Mutations in a minibinder against a bacterial ligase-associated exonuclease

A lone tryptophan marked the binding site on the target, a bacterial ligase-associated DNA damage response exonuclease. It lay beside a hydrophobic loop, on a surface that also carried histidines and arginines. All structures and effects described here were computed, not measured in an experiment.

Target sequence: MSTDLLIRDERGFYCPPGDFYVDPWRPVERAIITHAHSDHARWGHRQYLTTPEGAGVLRVRMGPAAQIDTVAYGRSIERNGVRISLHPAGHVLGSAQVRIQHRGQVAVVSGDYKTEADATSTPFEPVRCHLFVSESTFALPIYRWKPQSAIFDDINRWWSANAARGLASVLLAYSLGKSQRILAGLDSSIGPIYVHGAVEPLNAAYRRSGIRLPRTEYVGETVKSAKSTGSRLAWAGSMIVAPPSAMGTPWMRRFQPLSAAFVSGWMTIRGTRRRQSLDKGFALSDHADWPGLLSAIAATGAERVWLTHGYSAVLARHLTHMGLDARSIDTQFRGEADVADADEPTATGQPEAEVAGAAEVEESGEDVAAS

Starting binder sequence: MIDFDKFLKLFDEFDERFEKAYDEELERAERLGLSDREINRLMYRFSDRFFDRYLEENEEYYFR

Predicted structure:
């Protein structure tokens, strides 16, 4: 019998004594979900456990039939003598680190996390443990985030300048989390704000959870209303928030003349903006930067660190030089979304290829940003 | 340990090398007659591969 509190098997991170998985990438009986991004919240599990705040967005992604239970931040449940609790990760609404305690040993699975607080998620709280399983998405010293207020100021100035030129502003951002964080930072006095169909139901879940978002309009309803009244559509001066998969589609061409920008931590590197073939790039990420990763790991007091998706080998080597027992662990997690990663499931939790076809729903049958 | 100053110096050199390689690959992709969406996907993959290879090739320089 294994005495390990946490192992990584073919389905994901598994707790043998508790008989549950954390963020499994294959169907399982019991899945604890750190957050509702598609690489951590896969379709097909018999039971899902997450935070009350995260359950709404998870339901949007998993569909009406999913069995979703909740545990509030800081509350413990017990299974087979294993104590389980969820703690804020600061990544997206309801995102959680999973703390697993058994016979005096504590393991924490971070999921994705960021250390800068924002208005749309519960701020990251370090959790002391013996084993810390951490993402490493931006584990390179070049990744150092500017304060989000400076980034929001840059976005609002870009929007305002576009409006003065009679252009629509199309902001391409991951549908779940980043889009809502951006919306909360927009200056709605500049102009009307529209959202893609992939963003709309997630905004509704955020509002139901008490998150303040500006007034937005669903593009599909606006287009439908204009057709039935014979009104002419005018997008000049507006902000349109859409997933990266909207880039280069007929859906996006309707907003011309437009200026487009992409929002991700990958925009930190000057060449990355050109790589995206966009007018503008804003380096805003819902993942910790290099100093944030090091600070978060140190705050756990953990002697053992498992590093997942991202620059895990680089970070493991760095931490080993600092005297930690650090290992790179293979997973199916992908970190911050890239436009090239297009195999994300739809709102029903099915893979894109199973749901999407040439005759898709008005906004899109594909949501590349919902990973 | 990662030498931060050496790491940053790599990125001073990276931009010029990347811009040249990017332009050459973009011209090649345009000759293929791909749609804007197809070119964007191709160039994203090219850029990712280029960046990761650059980091890998210089690892001993920025680690001490």
């Amino acid at each position: 019998m294994s005495t390990d509190l946490l192992i990584r098997d073919e389905r994901g991170f598994y707790c043998p004594p508790g008989d549950f998985y954390v963020d499994p990438w294959r169907p399982v009986e019991r899945a604890i979900i750190t957050h509702a991004h598609s690489d951590h919240a896969r379709w097909g599990h018999r039971q899902y456990l997450t935070t009350p705040e995260g359950a709404g967005v998870l339901r949007v992604r998993m569909g009406p039939a999913a069995q979703i239970d909740t545990v509030a931040y800081g509350r413990s449940i017990e299974r087979n003598g294993v104590r389980i609790s969820l703690h804020p990760a600061g990544h997206v609404l309801g995102s959680a680190q999973v703390r697993i305690q058994h016979r005096g040993q504590v393991a924490v699975v971070s999921g994705d996390y960021k250390t800068e607080a924002d208005a749309t998620s519960t701020p990251f709280e370090p959790v002391r443990c013996h084993l810390f399983v951490s993402e490493s998405t931006f584990a390179l010293p070049i990744y150092r985030w500017k304060p989000q207020s400076a980034i929001f100021d840059d976005i609002n100035r870009w929007w305002s300048a576009n409006a003065a030129r009679g252009l629509a502003s199309v902001l391409l951002a991951y549908s779940l989390g980043k889009s809502q964080r951006i919306l909360a930072g927009l200056d709605s006095s500049i102009g009307p704000i529209y959202v893609h169909g992939a963003v709309e139901p997630l905004n509704a879940a955020y509002r139901r959870s008490g998150i303040r978002l500006p007034r937005t309009e669903y593009v599909g309803e606006t287009v439908k209303s204009a057709k039935s009244t014979g009104s002419r559509l005018a997008w000049a001066g507006s902000m349109i928030v859409a997933p990266p998969s909207a880039m280069g589609t007929p859906w996006m061409r309707r907003f011309q003349p437009l200026s487009a920008a992409f929002v991700s931590g990958w925009m930190t590197i000057r060449g990355t903006r050109r790589r995206q073939s966009l007018d503008k790039g804003f380096a805003l990420s819902d993942h910790a930067d290099w100093p944030g990763l090091l600070s978060a790991i140190a705050a756990t007091g953990a002697e053992r660190v498992w590093l997942t998706h991202g620059y895990s080998a680089v970070l493991a080597r760095h931490l080993t030089h600092m005297g930690l027992d650090a290992r790179s662990i293979d997973t199916q997690f992908r970190g911050e979304a890239d436009v090239a990663d297009a195999d994300e499931p739809t709102a029903t939790g099915q893979p894109e290829a199973e749901v999407a076809g040439a005759a898709e729903v008005e906004e899109s049958g594909e949501d590349v940003a919902a990973s | 340990m990662i030498d931060f100053d050496k790491f940053l110096k790599l990125f001073d050199e990276f931009d010029e090398r990347f811009e040249k390689a990017y332009d050459e690959e973009l011209e090649r992709a345009e000759r293929l007659g791909l749609s804007d969406r197809e070119i964007n996907r191709l160039m994203y993959r090219f850029s990712d591969r280029f960046f990761d290879r650059y980091l890998e090739e210089n690892e001993e320089y920025y680690f001490r």

The 64-residue binder had two helices. Its M1 and I2 lay against the target helix bearing H318, with I2 also reaching the tryptophan, W290. Binder phenylalanines covered target L140, P141, I142 and I269, while binder E59 and E60 formed salt bridges with target R317. Each variant was compared with the reference, the best design up to that point.

The predicted effect of D23S/D52N was neutral. Binder D23 had formed a salt bridge with target R274, whereas serine found no lasting partner. Binder D52 had hydrogen-bonded to target Y311, which asparagine only grazed. Neither polar contact seemed essential in this pose, and the starting design remained the reference.

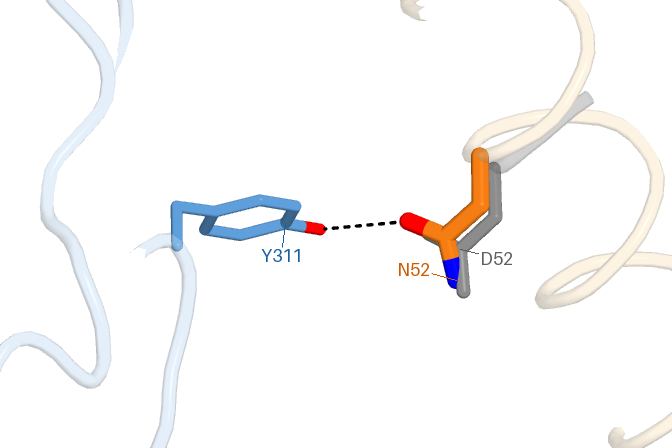
Binder mutation D52N beside target Y311, with the old side chain in gray, the new one in orange and target residues in blue. These views use one predicted model apiece and draw its polar contacts as dashes; some don't hold up in repeat predictions, and the text doesn't count them.

I2Y/S47R had a negative predicted effect and was set aside. Binder I2 had nestled against target P141, W290 and H318, with a backbone hydrogen bond to H318, while S47 had no consistent contact. The variant could not be placed reliably. Tyrosine may have been too bulky for the isoleucine's niche, but its effect could not be separated from the arginine's.

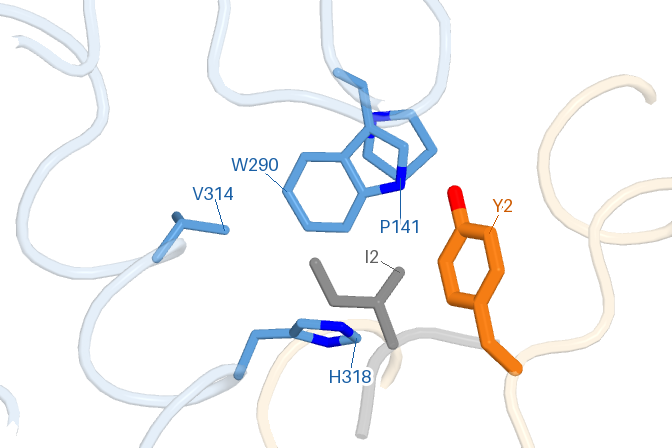
I2Y, overlaid on the reference pose, with target P141, W290, V314 and H318.

For Y22F/Y44W, the predicted effect was neutral. The ring at binder position 22 moved from target R274 to R273. Binder Y44 had rested on target V339, and tryptophan extended this contact to F262, M267 and R270, but binder N40 lost its hydrogen bond to target S277. Gains and losses may have cancelled, and the reference stood.

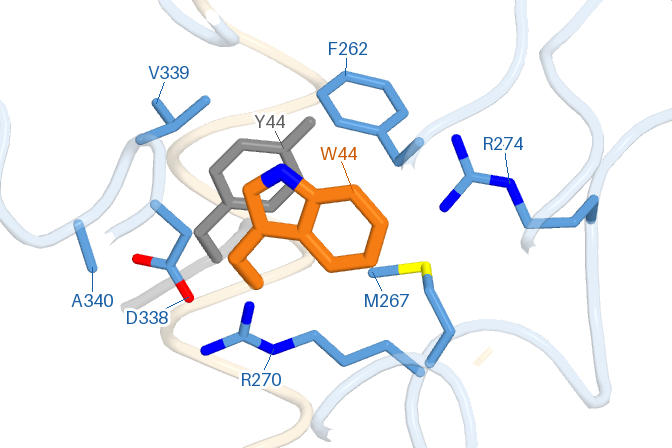
Y44W among target residues including F262, M267, R270 and V339.

M1K/E59Y gave a strongly negative predicted effect and was dropped. Binder M1 had lain across target H318, H321 and M322, and E59 had paired with target R317. No dependable pose emerged for the variant. Lysine put a charge in place of a nonpolar side chain and tyrosine removed a charge that complemented the arginine, so either could have contributed.

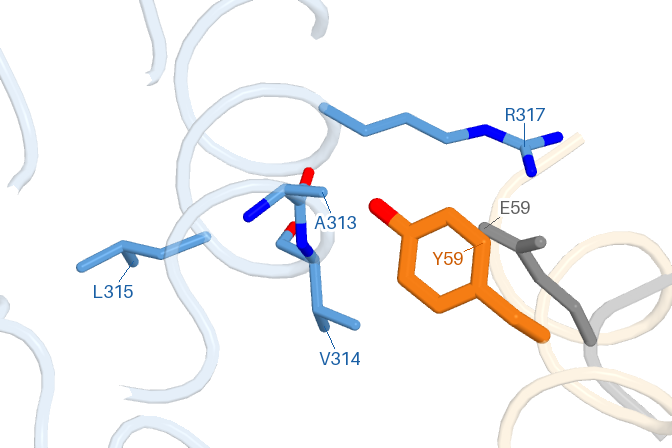
E59Y, overlaid on the reference pose, near target V314 and R317.

With I2R/D23N, the predicted effect was negative, and the reference was retained. The variant's placement was uncertain. Since binder D23 had earlier given up its salt bridge to target R274 without evident cost, the likelier cause was the long, charged arginine replacing an isoleucine fitted against target P141 and W290.

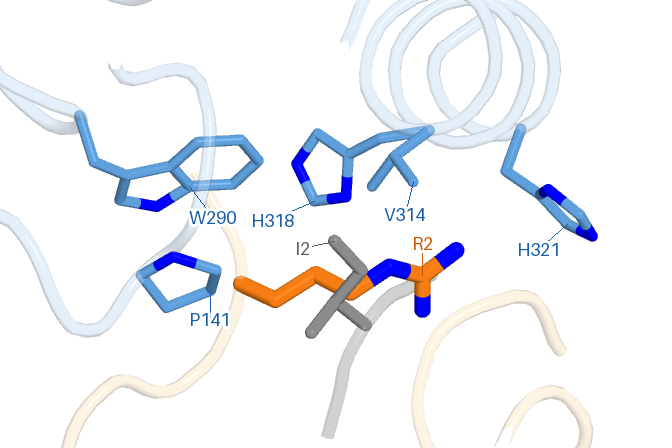
I2R, overlaid on the reference pose, near target P141, W290 and H318.

The predicted effect of L8F/Y44H was positive. Binder L8 had only brushed target I142, whereas phenylalanine covered both P141 and I142, plausibly burying more of the hydrophobic loop. At binder position 44, histidine traded tyrosine's contact with target V339 for hydrogen bonds to Q276 and D338 and contact with A340. The pose shifted, and binder N40 lost its hydrogen bond to target S277. Neither mutation could be credited alone, and both entered the new reference.

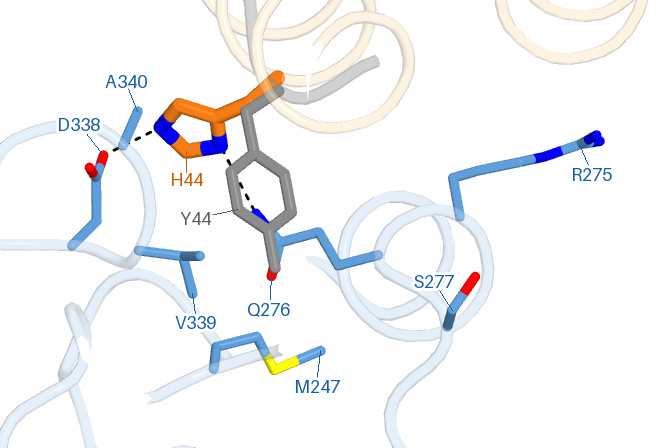
Y44H among target residues including Q276, D338, V339 and A340.

F18H had a positive predicted effect and was carried forward. Its own contacts did not explain this, since the phenylalanine had scarcely reached target G271 and the histidine had no steady partner. The binder shifted, however, restoring the contacts of its F7 with target I142 and its F11 with target I269. The benefit may therefore have come indirectly, through better seating of the first helix.

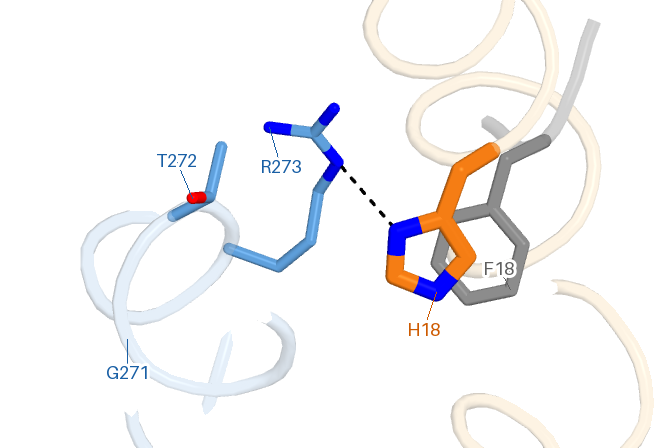
F18H beside target G271, T272 and R273.

For Y22W, the predicted effect was strongly negative. Binder Y22 had no persistent target contact in this reference, and tryptophan only skimmed target G271 and R274 as the pose moved. The larger ring may have disturbed the binder's seating while burying little in return. Tyrosine was kept.

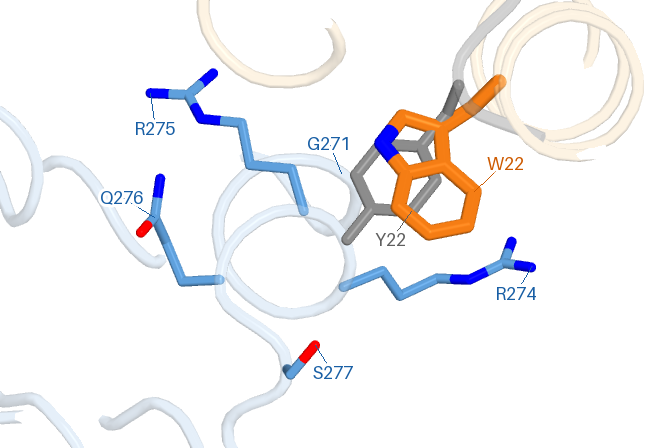
Y22W near target residues including G271 and R274.

I2Y/D52E produced a large negative predicted effect and was discarded. Binder I2 had contacted target P141 and W290, and D52 had lain against target Y311 and hydrogen-bonded to it. The variant could not be positioned with confidence. Tyrosine at position 2 was again suspect, although glutamate's extra length might also have spoiled the fit to Y311.

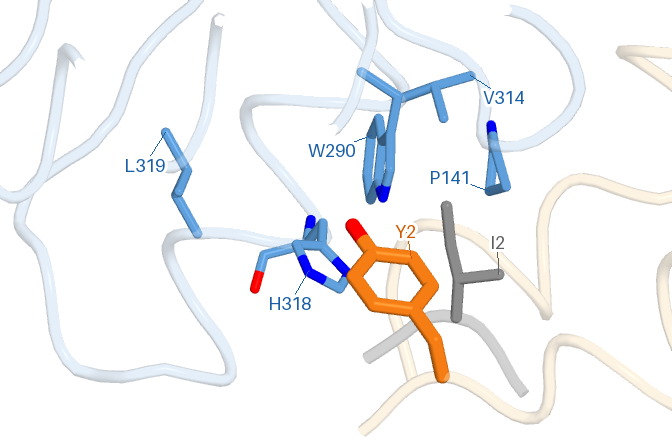
I2Y, overlaid on the reference pose, with target P141, W290, V314, H318 and L319.

The predicted effect of H44L was negative, so histidine stayed. In the current pose, binder H44 rested against target F262 and R270, whereas leucine made only glancing contact with R274, V339 and A340. A flat ring probably suited these aromatic and arginine neighbours better than a branched aliphatic chain, consistent with the earlier tolerance of tryptophan in place of tyrosine.

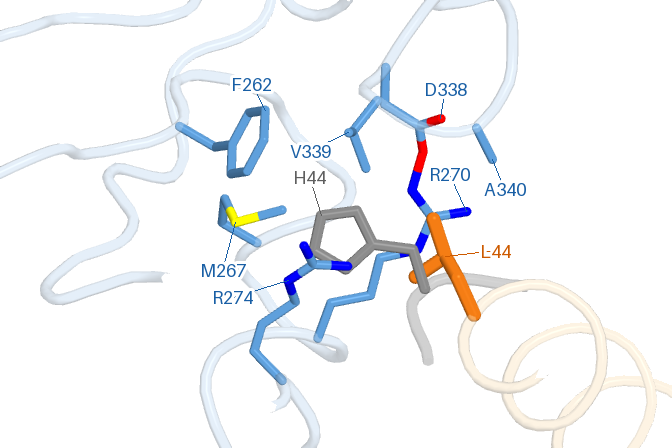
H44L among target residues including F262, R270, R274, V339 and A340.

R41T/E60W had a strongly negative predicted effect and was not kept. Binder R41 had touched target V339 and formed a salt bridge with D343, while binder E60 had paired with target R317. The variant had no reliable pose. Removing both charge pairs was a plausible cause, though their separate weights were unknown.

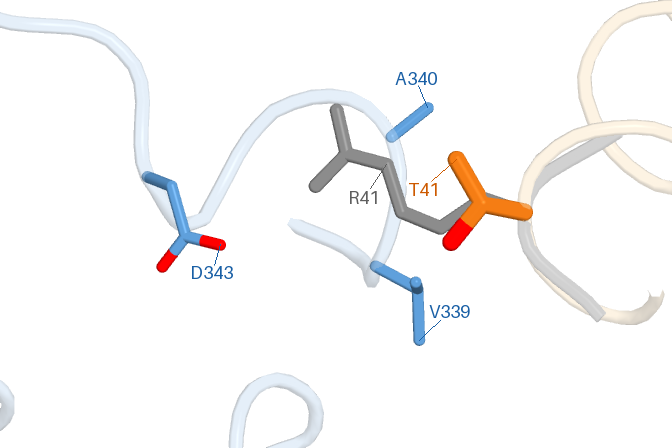
R41T, overlaid on the reference pose, with target V339, A340 and D343.

With F4E/R37Y, the predicted effect was positive. Binder F4 had leaned on target P141 and W290. Glutamate kept the P141 contact, hydrogen-bonded to W290 and formed a salt bridge with target R144, suggesting that this edge of the hydrophobic patch suited an acid. Binder R37 had paired with target D343, whereas tyrosine settled on G248, where the absence of a side chain could let a ring approach the backbone. Binder Y22 also gained contact with target R273. Both mutations joined the reference, their individual contributions unresolved.

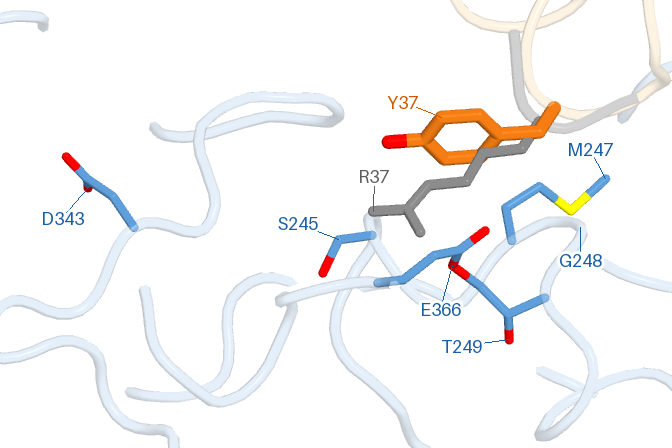
R37Y near target residues including M247, G248 and D343.

F11Y was neutral in its predicted effect and was not adopted. Binder F11 had spanned target I142 and I269, while tyrosine contacted only I142. Keeping an aromatic ring on the hydrophobic loop was apparently enough, and the hydroxyl brought no evident advantage.

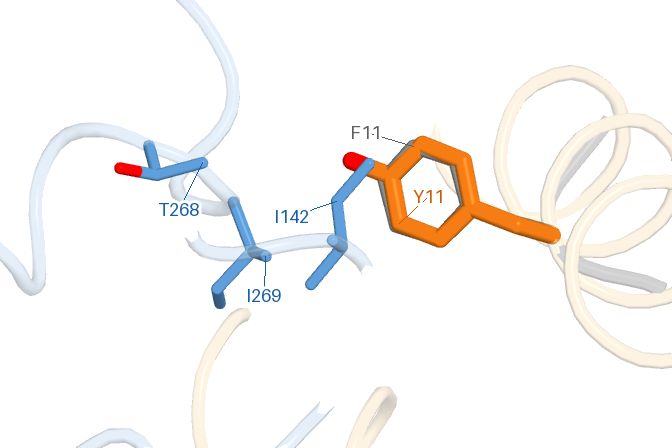
F11Y beside target I142, T268 and I269.

For M1G, the predicted effect was negative. Glycine preserved the backbone hydrogen bond to target H321 but lost methionine's packing against H318, H321 and M322. A new contact between binder E19 and target R274 did not compensate. This suggested that the methionine side chain itself mattered, and it was retained.

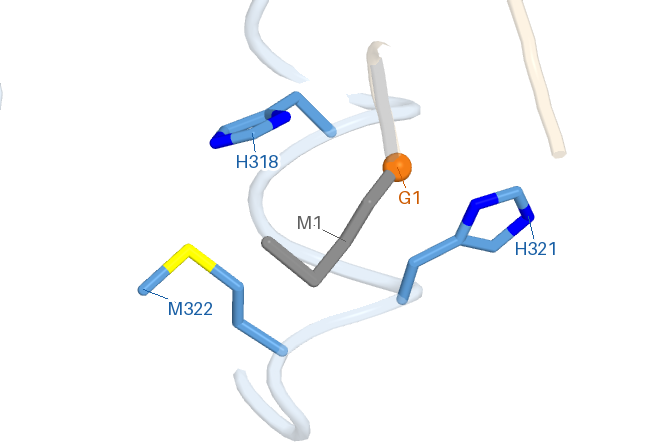
M1G beside target H318, H321 and M322.

The best design overall carried F4E/L8F/F18H/R37Y/Y44H. Relative to the start, the combined predicted effect was strongly positive, and the interface was modelled with confidence.

Final binder sequence: MIDEDKFFKLFDEFDERHEKAYDEELERAERLGLSDYEINRLMHRFSDRFFDRYLEENEEYYFR

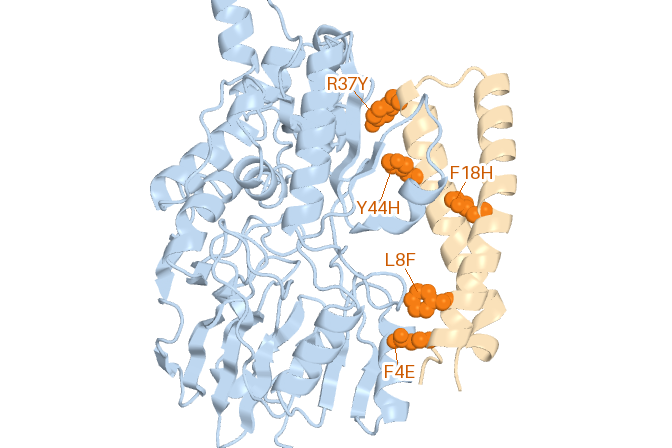
The whole final complex, with the target in pale blue, the binder in pale orange and side chains that differ from the start as orange spheres.

The predictions favored a binder with a hydrophobic, largely aromatic face, in which F7, F8, F11, F14, F51 and L55 covered target L140, P141, I142 and I269, although only positions 8 and 11 of these were varied. At the binder's N-terminus, they favored methionine at position 1 against target H318, H321 and M322, and a compact hydrophobic residue at position 2 beside target W290. A ring at binder position 44, histidine in the best design, suited target F262 and R270, while binder H18 and Y22 met target R273 and binder Y37 met target G248. Acids complemented the surrounding arginines, with binder E4 facing target R144, D48 facing R270, and E59 and E60 facing R317. The predictions disfavored glycine at binder position 1, tryptophan at 22 and leucine at 44. Less certainly, because these mutations came in pairs, they also argued against tyrosine or arginine at position 2 and against replacing the glutamates at 59 and 60 with aromatic residues.